# Reading a Nanobody Interface on Acetoacetate Decarboxylase

The most distinctive residue of this site is an arginine: a positive charge on a strand, beside a loop rich in proline. The target is a bacterial acetoacetate decarboxylase, an enzyme that turns acetoacetate into acetone and carbon dioxide. The binder is a nanobody, a single antibody domain with three variable loops (CDRs). All the structures and binding outcomes below are computed; none has been measured.

Target sequence: MMVDKRLEPEELPYPLPPWRHRFRTLSVYCEVDEAALARRVPAPLSLCSNIVQVTVMHFESTVPDRPYFDSAVIARVRYGERTGGNWVHAFTSTDQVLSGTRELWGYNMKLAQIGLHVDQDRIWGHTARLGQTLIEIDMATGGPAVPVPDMFPRLFVKALPETERPEAVDRQVVMMVADTEVTQTLWGEGLLRLASGGADPLGELQPGRVLGASYVAGNQVLNWGRIVTEAVQ

Starting nanobody sequence: EVQLLESGGGLVQPGGSLRLSCAASGRSISKYNMAWFRQAPGKERELVSEIFSNGYIEYADSVKGRFTISRDNSKNTLYLQMNSLKPEDTAVYYCNAALNKPYSPVNYWGQGTLVTVSS

Modelled complex:
Amino acid sequence: MMVDKRLEPEELPYPLPPWRHRFRTLSVYCEVDEAALARRVPAPLSLCSNIVQVTVMHFESTVPDRPYFDSAVIARVRYGERTGGNWVHAFTSTDQVLSGTRELWGYNMKLAQIGLHVDQDRIWGHTARLGQTLIEIDMATGGPAVPVPDMFPRLFVKALPETERPEAVDRQVVMMVADTEVTQTLWGEGLLRLASGGADPLGELQPGRVLGASYVAGNQVLNWGRIVTEAVQ
Amino acid sequence: EVQLLESGGGLVQPGGSLRLSCAASGRSISKYNMAWFRQAPGKERELVSEIFSNGYIEYADSVKGRFTISRDNSKNTLYLQMNSLKPEDTAVYYCNAALNKPYSPVNYWGQGTLVTVSS
Repeated sequence: MMVDKRLEPEELPYPLPPWRHRFRTLSVYCEVDEAALARRVPAPLSLCSNIVQVTVMHFESTVPDRPYFDSAVIARVRYGERTGGNWVHAFTSTDQVLSGTRELWGYNMKLAQIGLHVDQDRIWGHTARLGQTLIEIDMATGGPAVPVPDMFPRLFVKALPETERPEAVDRQVVMMVADTEVTQTLWGEGLLRLASGGADPLGELQPGRVLGASYVAGNQVLNWGRIVTEAVQ
Repeated sequence: EVQLLESGGGLVQPGGSLRLSCAASGRSISKYNMAWFRQAPGKERELVSEIFSNGYIEYADSVKGRFTISRDNSKNTLYLQMNSLKPEDTAVYYCNAALNKPYSPVNYWGQGTLVTVSS
């Protein structure tokens, strides 16, 4: 008897793609210590620059049908001829998104307490894990658009562990391009603080010059990804 | 469809300069992220510089301070000014235009132009 390889929704703690959101995202773009950033980039990816996007995101979604938050430090990375963004530090507010993003696309997600707040001309976000504040970002709205690096497509390294030994079953580079319709963009002056706590050494990045800050809202679809790894036997 | 045609390669002595051009046709490059890549014999193709559609610019560490990328959207042309050339800059240089779309990412390549820096 052949085992059916199809997965039914009730077999998983998360829905299969596509995931569909209304989103809002606060980002601050800044320089960081290049050596510290490079150490966070998972092999076989390599670092493109010392600029990061530090971001706190809120999703009102129909798939998954529960709202959630993400936050990240996103670096410009390369795999061969491909460039994109890797979430070198990645956090989410729900167990469903934690398991789904890790297993579907290879996000290096951790569970955290995350908030995003809007009060007239001020927008701010925060991330805390195990009682330690790790990310604080703040924007005062107003100002022109500032050139910032494009952090798409996403490039992840999916490396799920073997059951019986300390090896990965697969080590695969996964490319994902989100289908995004932007409905609002605000630019402004940004402030940020990165701090370390426990197993989360974000303070080592030593953020420096801020390039700018943005608040973006819209609709997004997260689709199945593509494996772009060259085979290694 | 975008067609890319590189020019300006050639033989140059160490310390010299060259200016590469990439003429685009078919569509405006204004929405594209444009890049120069290079490939030396026996090596993988590597990014040299990228200029994003919003004007943000990145350089590989090995060329920073020596190379300058620019684009002229009115002429639909990408440029690379290469100064203080070194033997390790010897490679075929490729123009690239990229636009990420859901399900149908767009990525165009030119045929390349050879730059030789005599040792």

Residues are numbered sequentially along each chain. The arginine is the target's Arg76. In the starting model, the binder's Glu50 and Glu58 form salt bridges with it, and Phe52 packs against it. CDR2 also covers the target's Pro147, Val148 and Pro149, while the framework residues Phe37, Arg45 and Trp109 gather around the target's Glu81. CDR3 reaches the target's Phe152, Asp179 and Asn223. Each trial below modifies the incumbent, the best design so far.

## 1. Asparagine 54 to leucine, tyrosine 56 to lysine

Both substitutions fall in CDR2. Asn54 packs on the target's Pro147 and hydrogen-bonds to the backbone of Val148; Tyr56 lies against Pro147, Val148 and Pro149. Introduced into the incumbent, the pair is predicted to produce a loss in binding to the target, so the incumbent stays. The model gives no trustworthy placement for either new side chain. A likely reason is that leucine cannot replace the hydrogen bond and lysine has no aromatic ring to lay on the prolines, though the two effects cannot be separated.

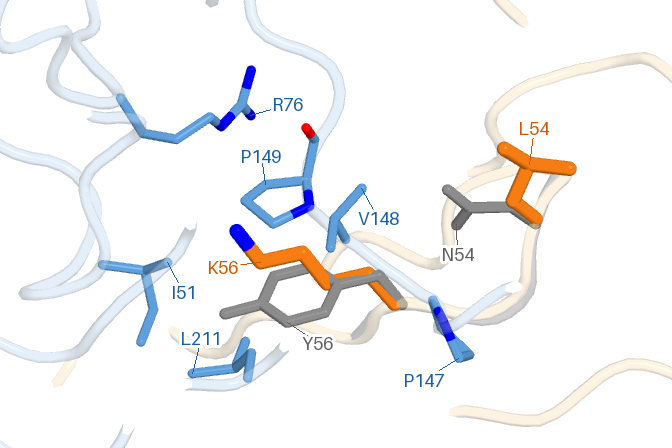
Asparagine 54 to leucine and tyrosine 56 to lysine, laid onto the earlier design's pose, near the target's Pro147, Val148 and Pro149; old side chains are gray, new ones orange and target residues blue. These views use one predicted model apiece and draw its polar contacts as dashes; the description keeps to bonds found in a majority of the models.

## 2. Asparagine 33 to aspartate, glycine 55 to leucine

Asn33, in CDR1, hydrogen-bonds to the target's Asp150. Gly55, in CDR2, only grazes Pro147. The double variant is predicted to show weaker binding than the incumbent, which is retained. Its interface is not modelled with confidence. Aspartate 33 would probably set a negative charge against the target's own Asp150, but leucine 55 may share the blame.

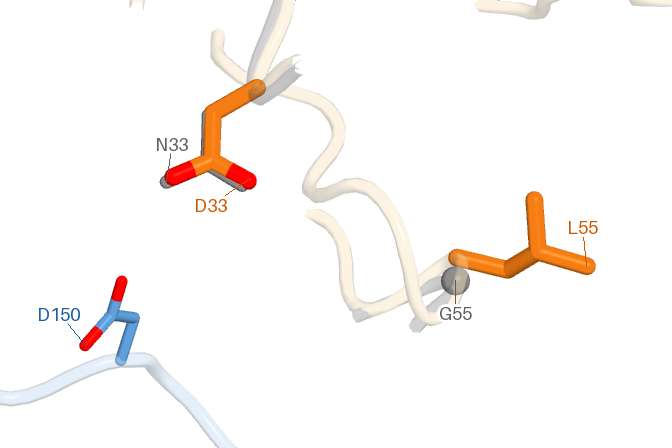
Asparagine 33 to aspartate and glycine 55 to leucine, laid onto the earlier design's pose, with the target's Asp150.

## 3. Proline 105 to valine

Pro105 sits in CDR3 and has no steady contact with the target. Proline 105 to valine, compared with the incumbent, is predicted to reduce affinity for the target, and it is set aside. The new valine has no reliable modelled position, and the contacts do not explain the loss.

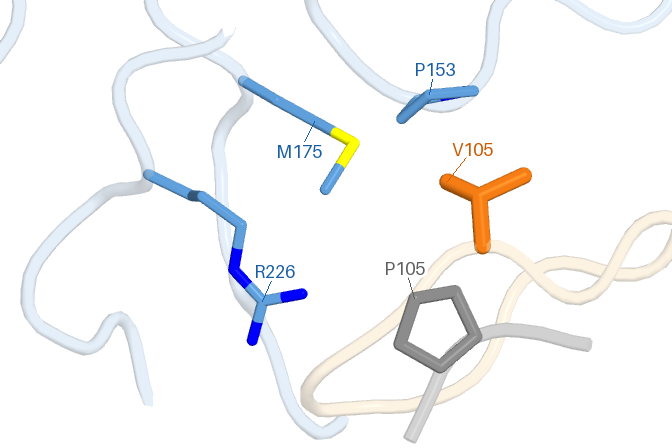
Proline 105 to valine, with the target's Pro153, Met175 and Arg226.

## 4. Glycine 55 to arginine

This trial returns to Gly55, the CDR2 residue that only grazes the target's Pro147. Introduced into the incumbent, glycine 55 to arginine is predicted to produce a loss in binding to the target, and the incumbent is unchanged. Arginine's placement is uncertain. Perhaps a long, charged side chain is hard to fit where there was none before.

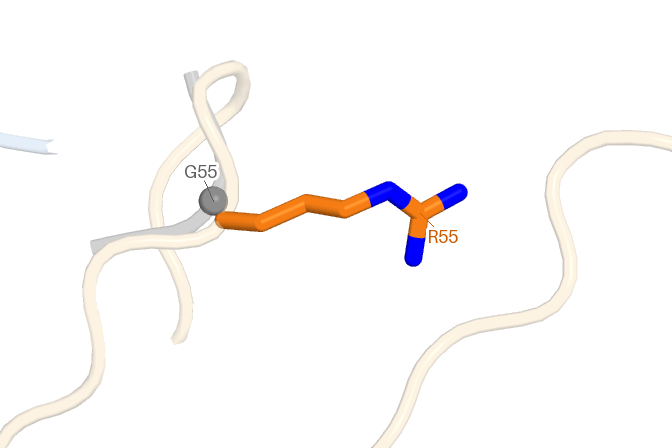
Glycine 55 to arginine, with no target residue close enough to be drawn.

## 5. Asparagine 33 to aspartate, phenylalanine 52 to glutamate, tyrosine 56 to phenylalanine

Asn33 hydrogen-bonds to the target's Asp150. Phe52 packs on Arg76, Pro149 and Asp150, and Tyr56 covers Pro147, Val148 and Pro149. The triple variant is expected to show weaker binding than the incumbent, which remains in place. No dependable set of new contacts emerges. Two added acids near the target's Asp150 are a plausible source of repulsion, but the trial cannot apportion the loss among its three substitutions.

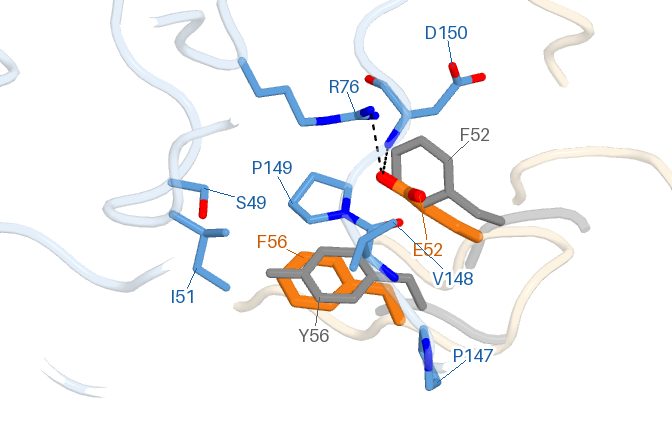
Asparagine 33 to aspartate, phenylalanine 52 to glutamate and tyrosine 56 to phenylalanine, around the target's Arg76, Pro147, Pro149 and Asp150.

## 6. Alanine 98 to lysine

Ala98, at the start of CDR3, makes no steady contact with the target. Alanine 98 to lysine, compared with the incumbent, is predicted to enhance affinity for the target, and it becomes the new incumbent. Lys98 comes only lightly into contact with the target's Glu81 and Thr83. Attraction between lysine's positive charge and Glu81's negative one probably helps.

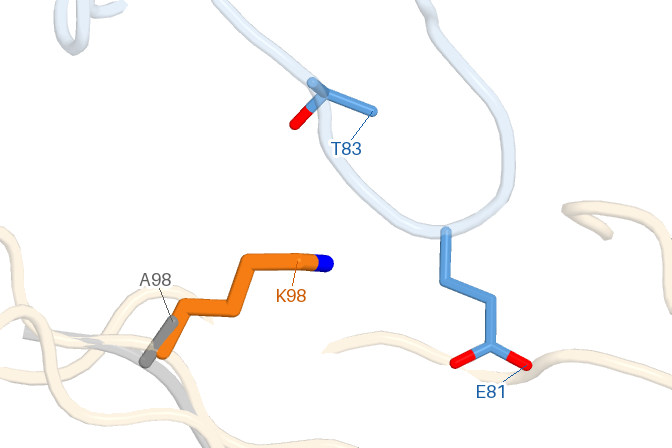
Alanine 98 to lysine, with the target's Glu81 and Thr83.

## 7. Asparagine 54 to arginine

With Lys98 now in place, Asn54 still packs on the target's Pro147 and hydrogen-bonds to the backbone of Val148. Introduced into the incumbent, asparagine 54 to arginine is predicted to produce a large loss in binding to the target, and it is dropped. The model cannot place the arginine convincingly. Its greater size and its charge probably suit this spot poorly, where a compact, neutral side chain sat before.

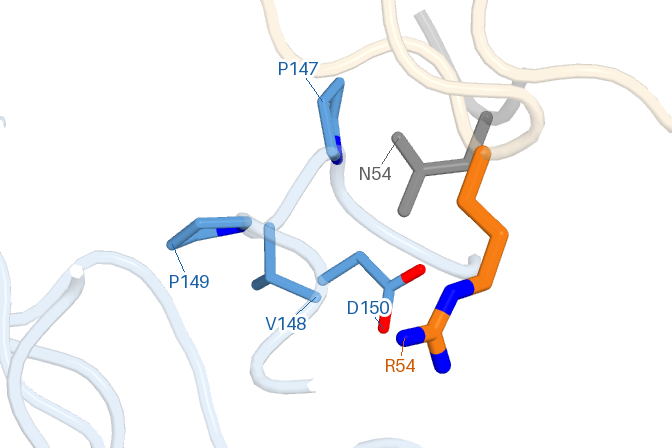
Asparagine 54 to arginine, with the target's Pro147, Val148, Pro149 and Asp150.

## 8. Proline 105 to valine

The substitution from trial 3 is now tested beside Lys98. In this model Pro105 packs on the target's Met175. The variant is predicted to show binding on par with the incumbent, so it is not carried forward. Val105 packs on the target's Pro153 instead. One nonpolar contact replaces another, which may be why little changes.

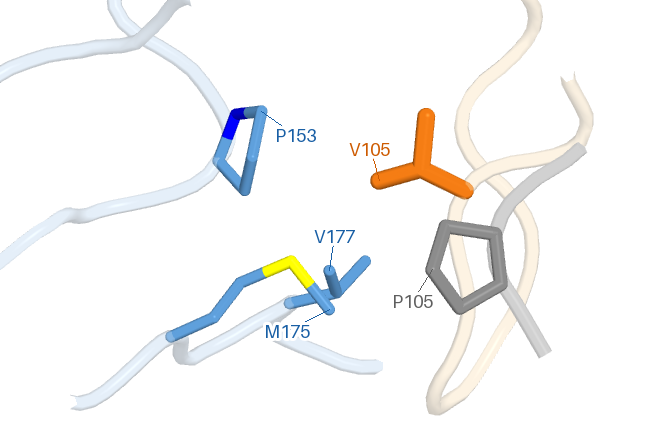
Proline 105 to valine, with the target's Pro153, Met175 and Val177.

## 9. Phenylalanine 52 to methionine

Phe52 packs on the target's Arg76, Pro149 and Asp150. Phenylalanine 52 to methionine, compared with the incumbent, is predicted to preserve affinity for the target, and the incumbent keeps Phe52. Met52 touches the same three residues, as a side chain that is also large and nonpolar might. Elsewhere, Glu58 loses its hydrogen bond to the target's Ser49, while Asp61 no longer sits close to the like-charged Glu34.

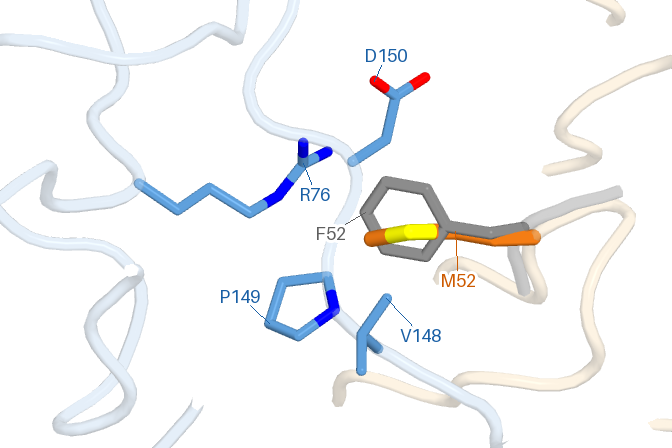
Phenylalanine 52 to methionine, with the target's Arg76, Val148, Pro149 and Asp150.

## 10. Phenylalanine 52 to methionine, glutamate 58 to tryptophan, tyrosine 103 to tryptophan

Phe52 has the contacts just described. Glu58, in CDR2, hydrogen-bonds to the target's Ser49 and forms a salt bridge with Arg76. Tyr103, in CDR3, packs on and hydrogen-bonds to Asn223. Introduced into the incumbent, the three substitutions together are predicted to produce a gain in binding to the target, and all three are carried forward.

Met52 keeps its contacts. Trp58 gives up the salt bridge but packs on the target's Cys48 and Ser49 and hydrogen-bonds to the backbone of Cys48. Trp103 packs on Asp179, Val221 and Asn223 and hydrogen-bonds to Asp179. Tyr56 also gains a hydrogen bond to Ser49. The broad aromatic surface of the tryptophans is a reasonable explanation, since methionine alone changed little, but their shares cannot be separated.

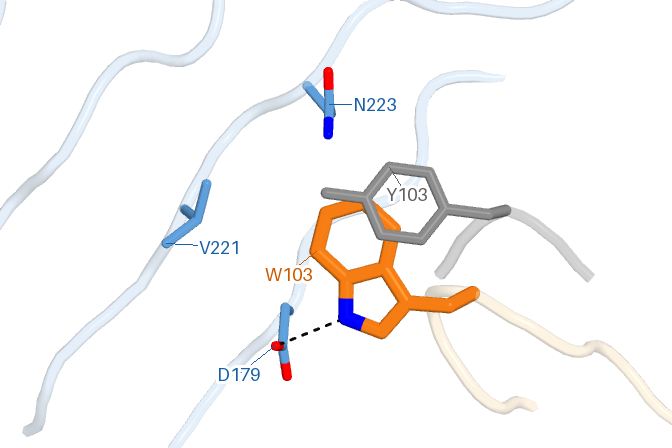
Tyrosine 103 to tryptophan, with the target's Asp179, Val221 and Asn223.

## 11. Asparagine 54 to aspartate, proline 102 to serine

Asn54 hydrogen-bonds to the backbone of the target's Val148, and Pro102, in CDR3, packs on Asp179. The double variant is predicted to show far weaker binding than the incumbent, which is kept. Neither new side chain is placed with confidence. Aspartate brings a negative charge where a neutral amide worked, and serine offers less nonpolar surface than proline; either or both could matter.

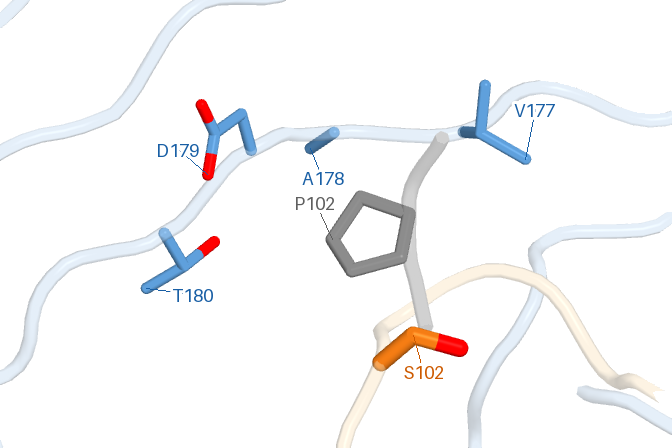
Proline 102 to serine, laid onto the earlier design's pose, with the target's Val177, Ala178, Asp179 and Thr180.

## 12. Asparagine 107 to aspartate

Asn107, late in CDR3, has no steady contact with the target. Asparagine 107 to aspartate, compared with the incumbent, is predicted to enhance affinity for the target, and it is carried forward. Asp107 makes no steady contact either, and Trp103 even loses its packing on the target's Val221. The contacts therefore leave the gain unexplained.

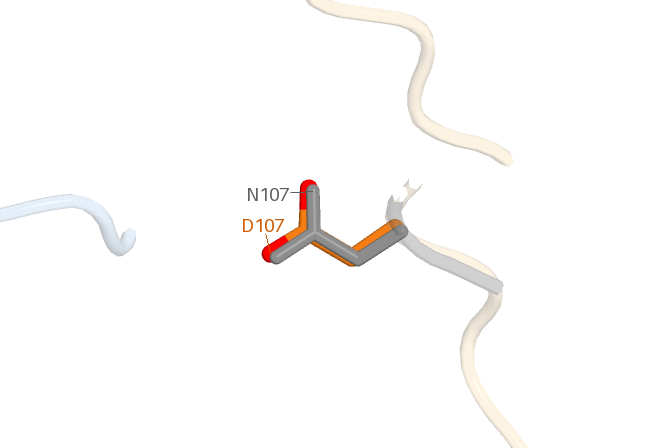
Asparagine 107 to aspartate, with no target residue close enough to be drawn.

## 13. Proline 105 to valine, valine 106 to glutamate

Pro105 now packs on the target's Val177, while its neighbor Val106 touches nothing steadily. Introduced into the incumbent, the pair is predicted to produce a gain in binding to the target, and both substitutions are carried forward. Val105 packs on the target's Pro153, Glu106 makes no steady contact, and Trp103 regains Val221. That recovered packing may contribute, but the trial does not show which substitution matters.

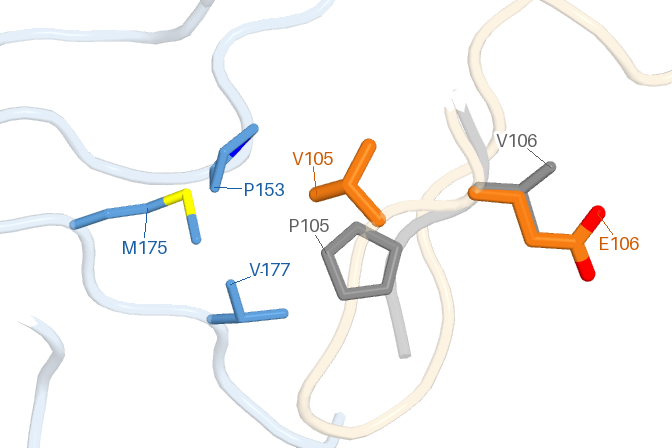
Proline 105 to valine and valine 106 to glutamate, with the target's Pro153, Met175 and Val177.

## 14. Tyrosine 56 to glycine

Tyr56 now hydrogen-bonds to the target's Ser49 and packs on Ile51, Pro147, Val148 and Pro149. The glycine variant is expected to show far weaker binding than the incumbent, which stands. Gly56 merely brushes Pro147, and Met52 loses its packing on Asp150. Glycine has no side chain with which to replace the ring or its hydrogen bond, the likely reason for the predicted loss.

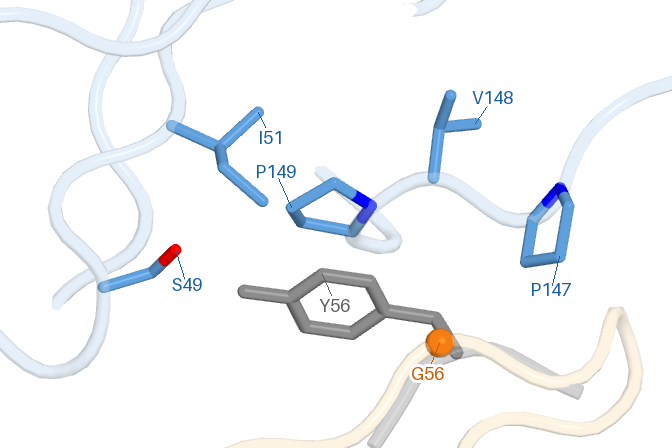
Tyrosine 56 to glycine, with the target's Ser49, Ile51, Pro147, Val148 and Pro149.

## The final design

The overall best is the design from trial 13, predicted to bind far better than the starting nanobody. It carries Met52, Trp58, Lys98, Trp103, Val105, Glu106 and Asp107, and its interface is modelled with confidence. Lys98 now hydrogen-bonds to the backbone of the target's Glu81.

Final nanobody sequence: EVQLLESGGGLVQPGGSLRLSCAASGRSISKYNMAWFRQAPGKERELVSEIMSNGYIWYADSVKGRFTISRDNSKNTLYLQMNSLKPEDTAVYYCNAKLNKPWSVEDYWGQGTLVTVSS

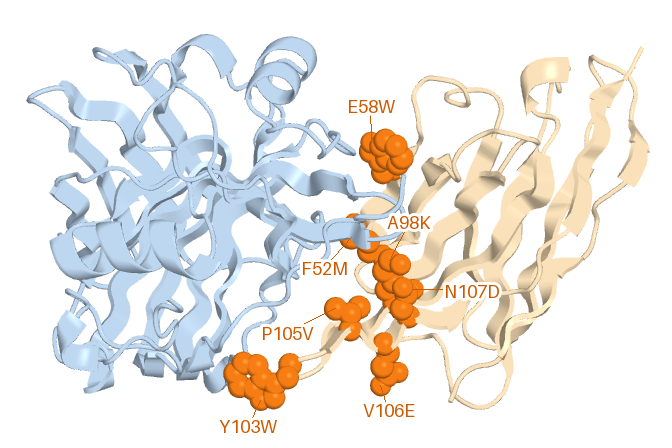
The whole final complex, with the target pale blue, the binder pale orange, and the side chains that differ from the start shown as orange spheres.

## What this target wants from a binder

The predictions favor an aromatic side chain with a hydrogen-bonding group at position 56, against the target's proline-rich loop; removing it alone is predicted to be costly. Beside it, position 54 favors a compact, neutral, polar residue. Arginine alone fares badly there in the predictions, and leucine and aspartate do so in company with other substitutions. Position 52 accepts either phenylalanine or methionine over Arg76, while glutamate appears only in a losing combination.

Near the target's Asp150, a neutral Asn33 looks safer than an acid, though aspartate was never tested alone. Gly55 is best left small: arginine loses by itself, and leucine loses alongside another substitution. Close to Glu81, a positive charge at position 98 is favored. Tryptophans at 58 and 103 are promising as a pair, with their separate value unknown.

The end of CDR3 calls for more caution. Asp107 is predicted to help for no visible reason, and valine 105 ranges from harmful to neutral by itself, joining a predicted gain only together with Glu106. Glu50, which holds Arg76 through a salt bridge, was never varied, so keeping it is sensible but untested.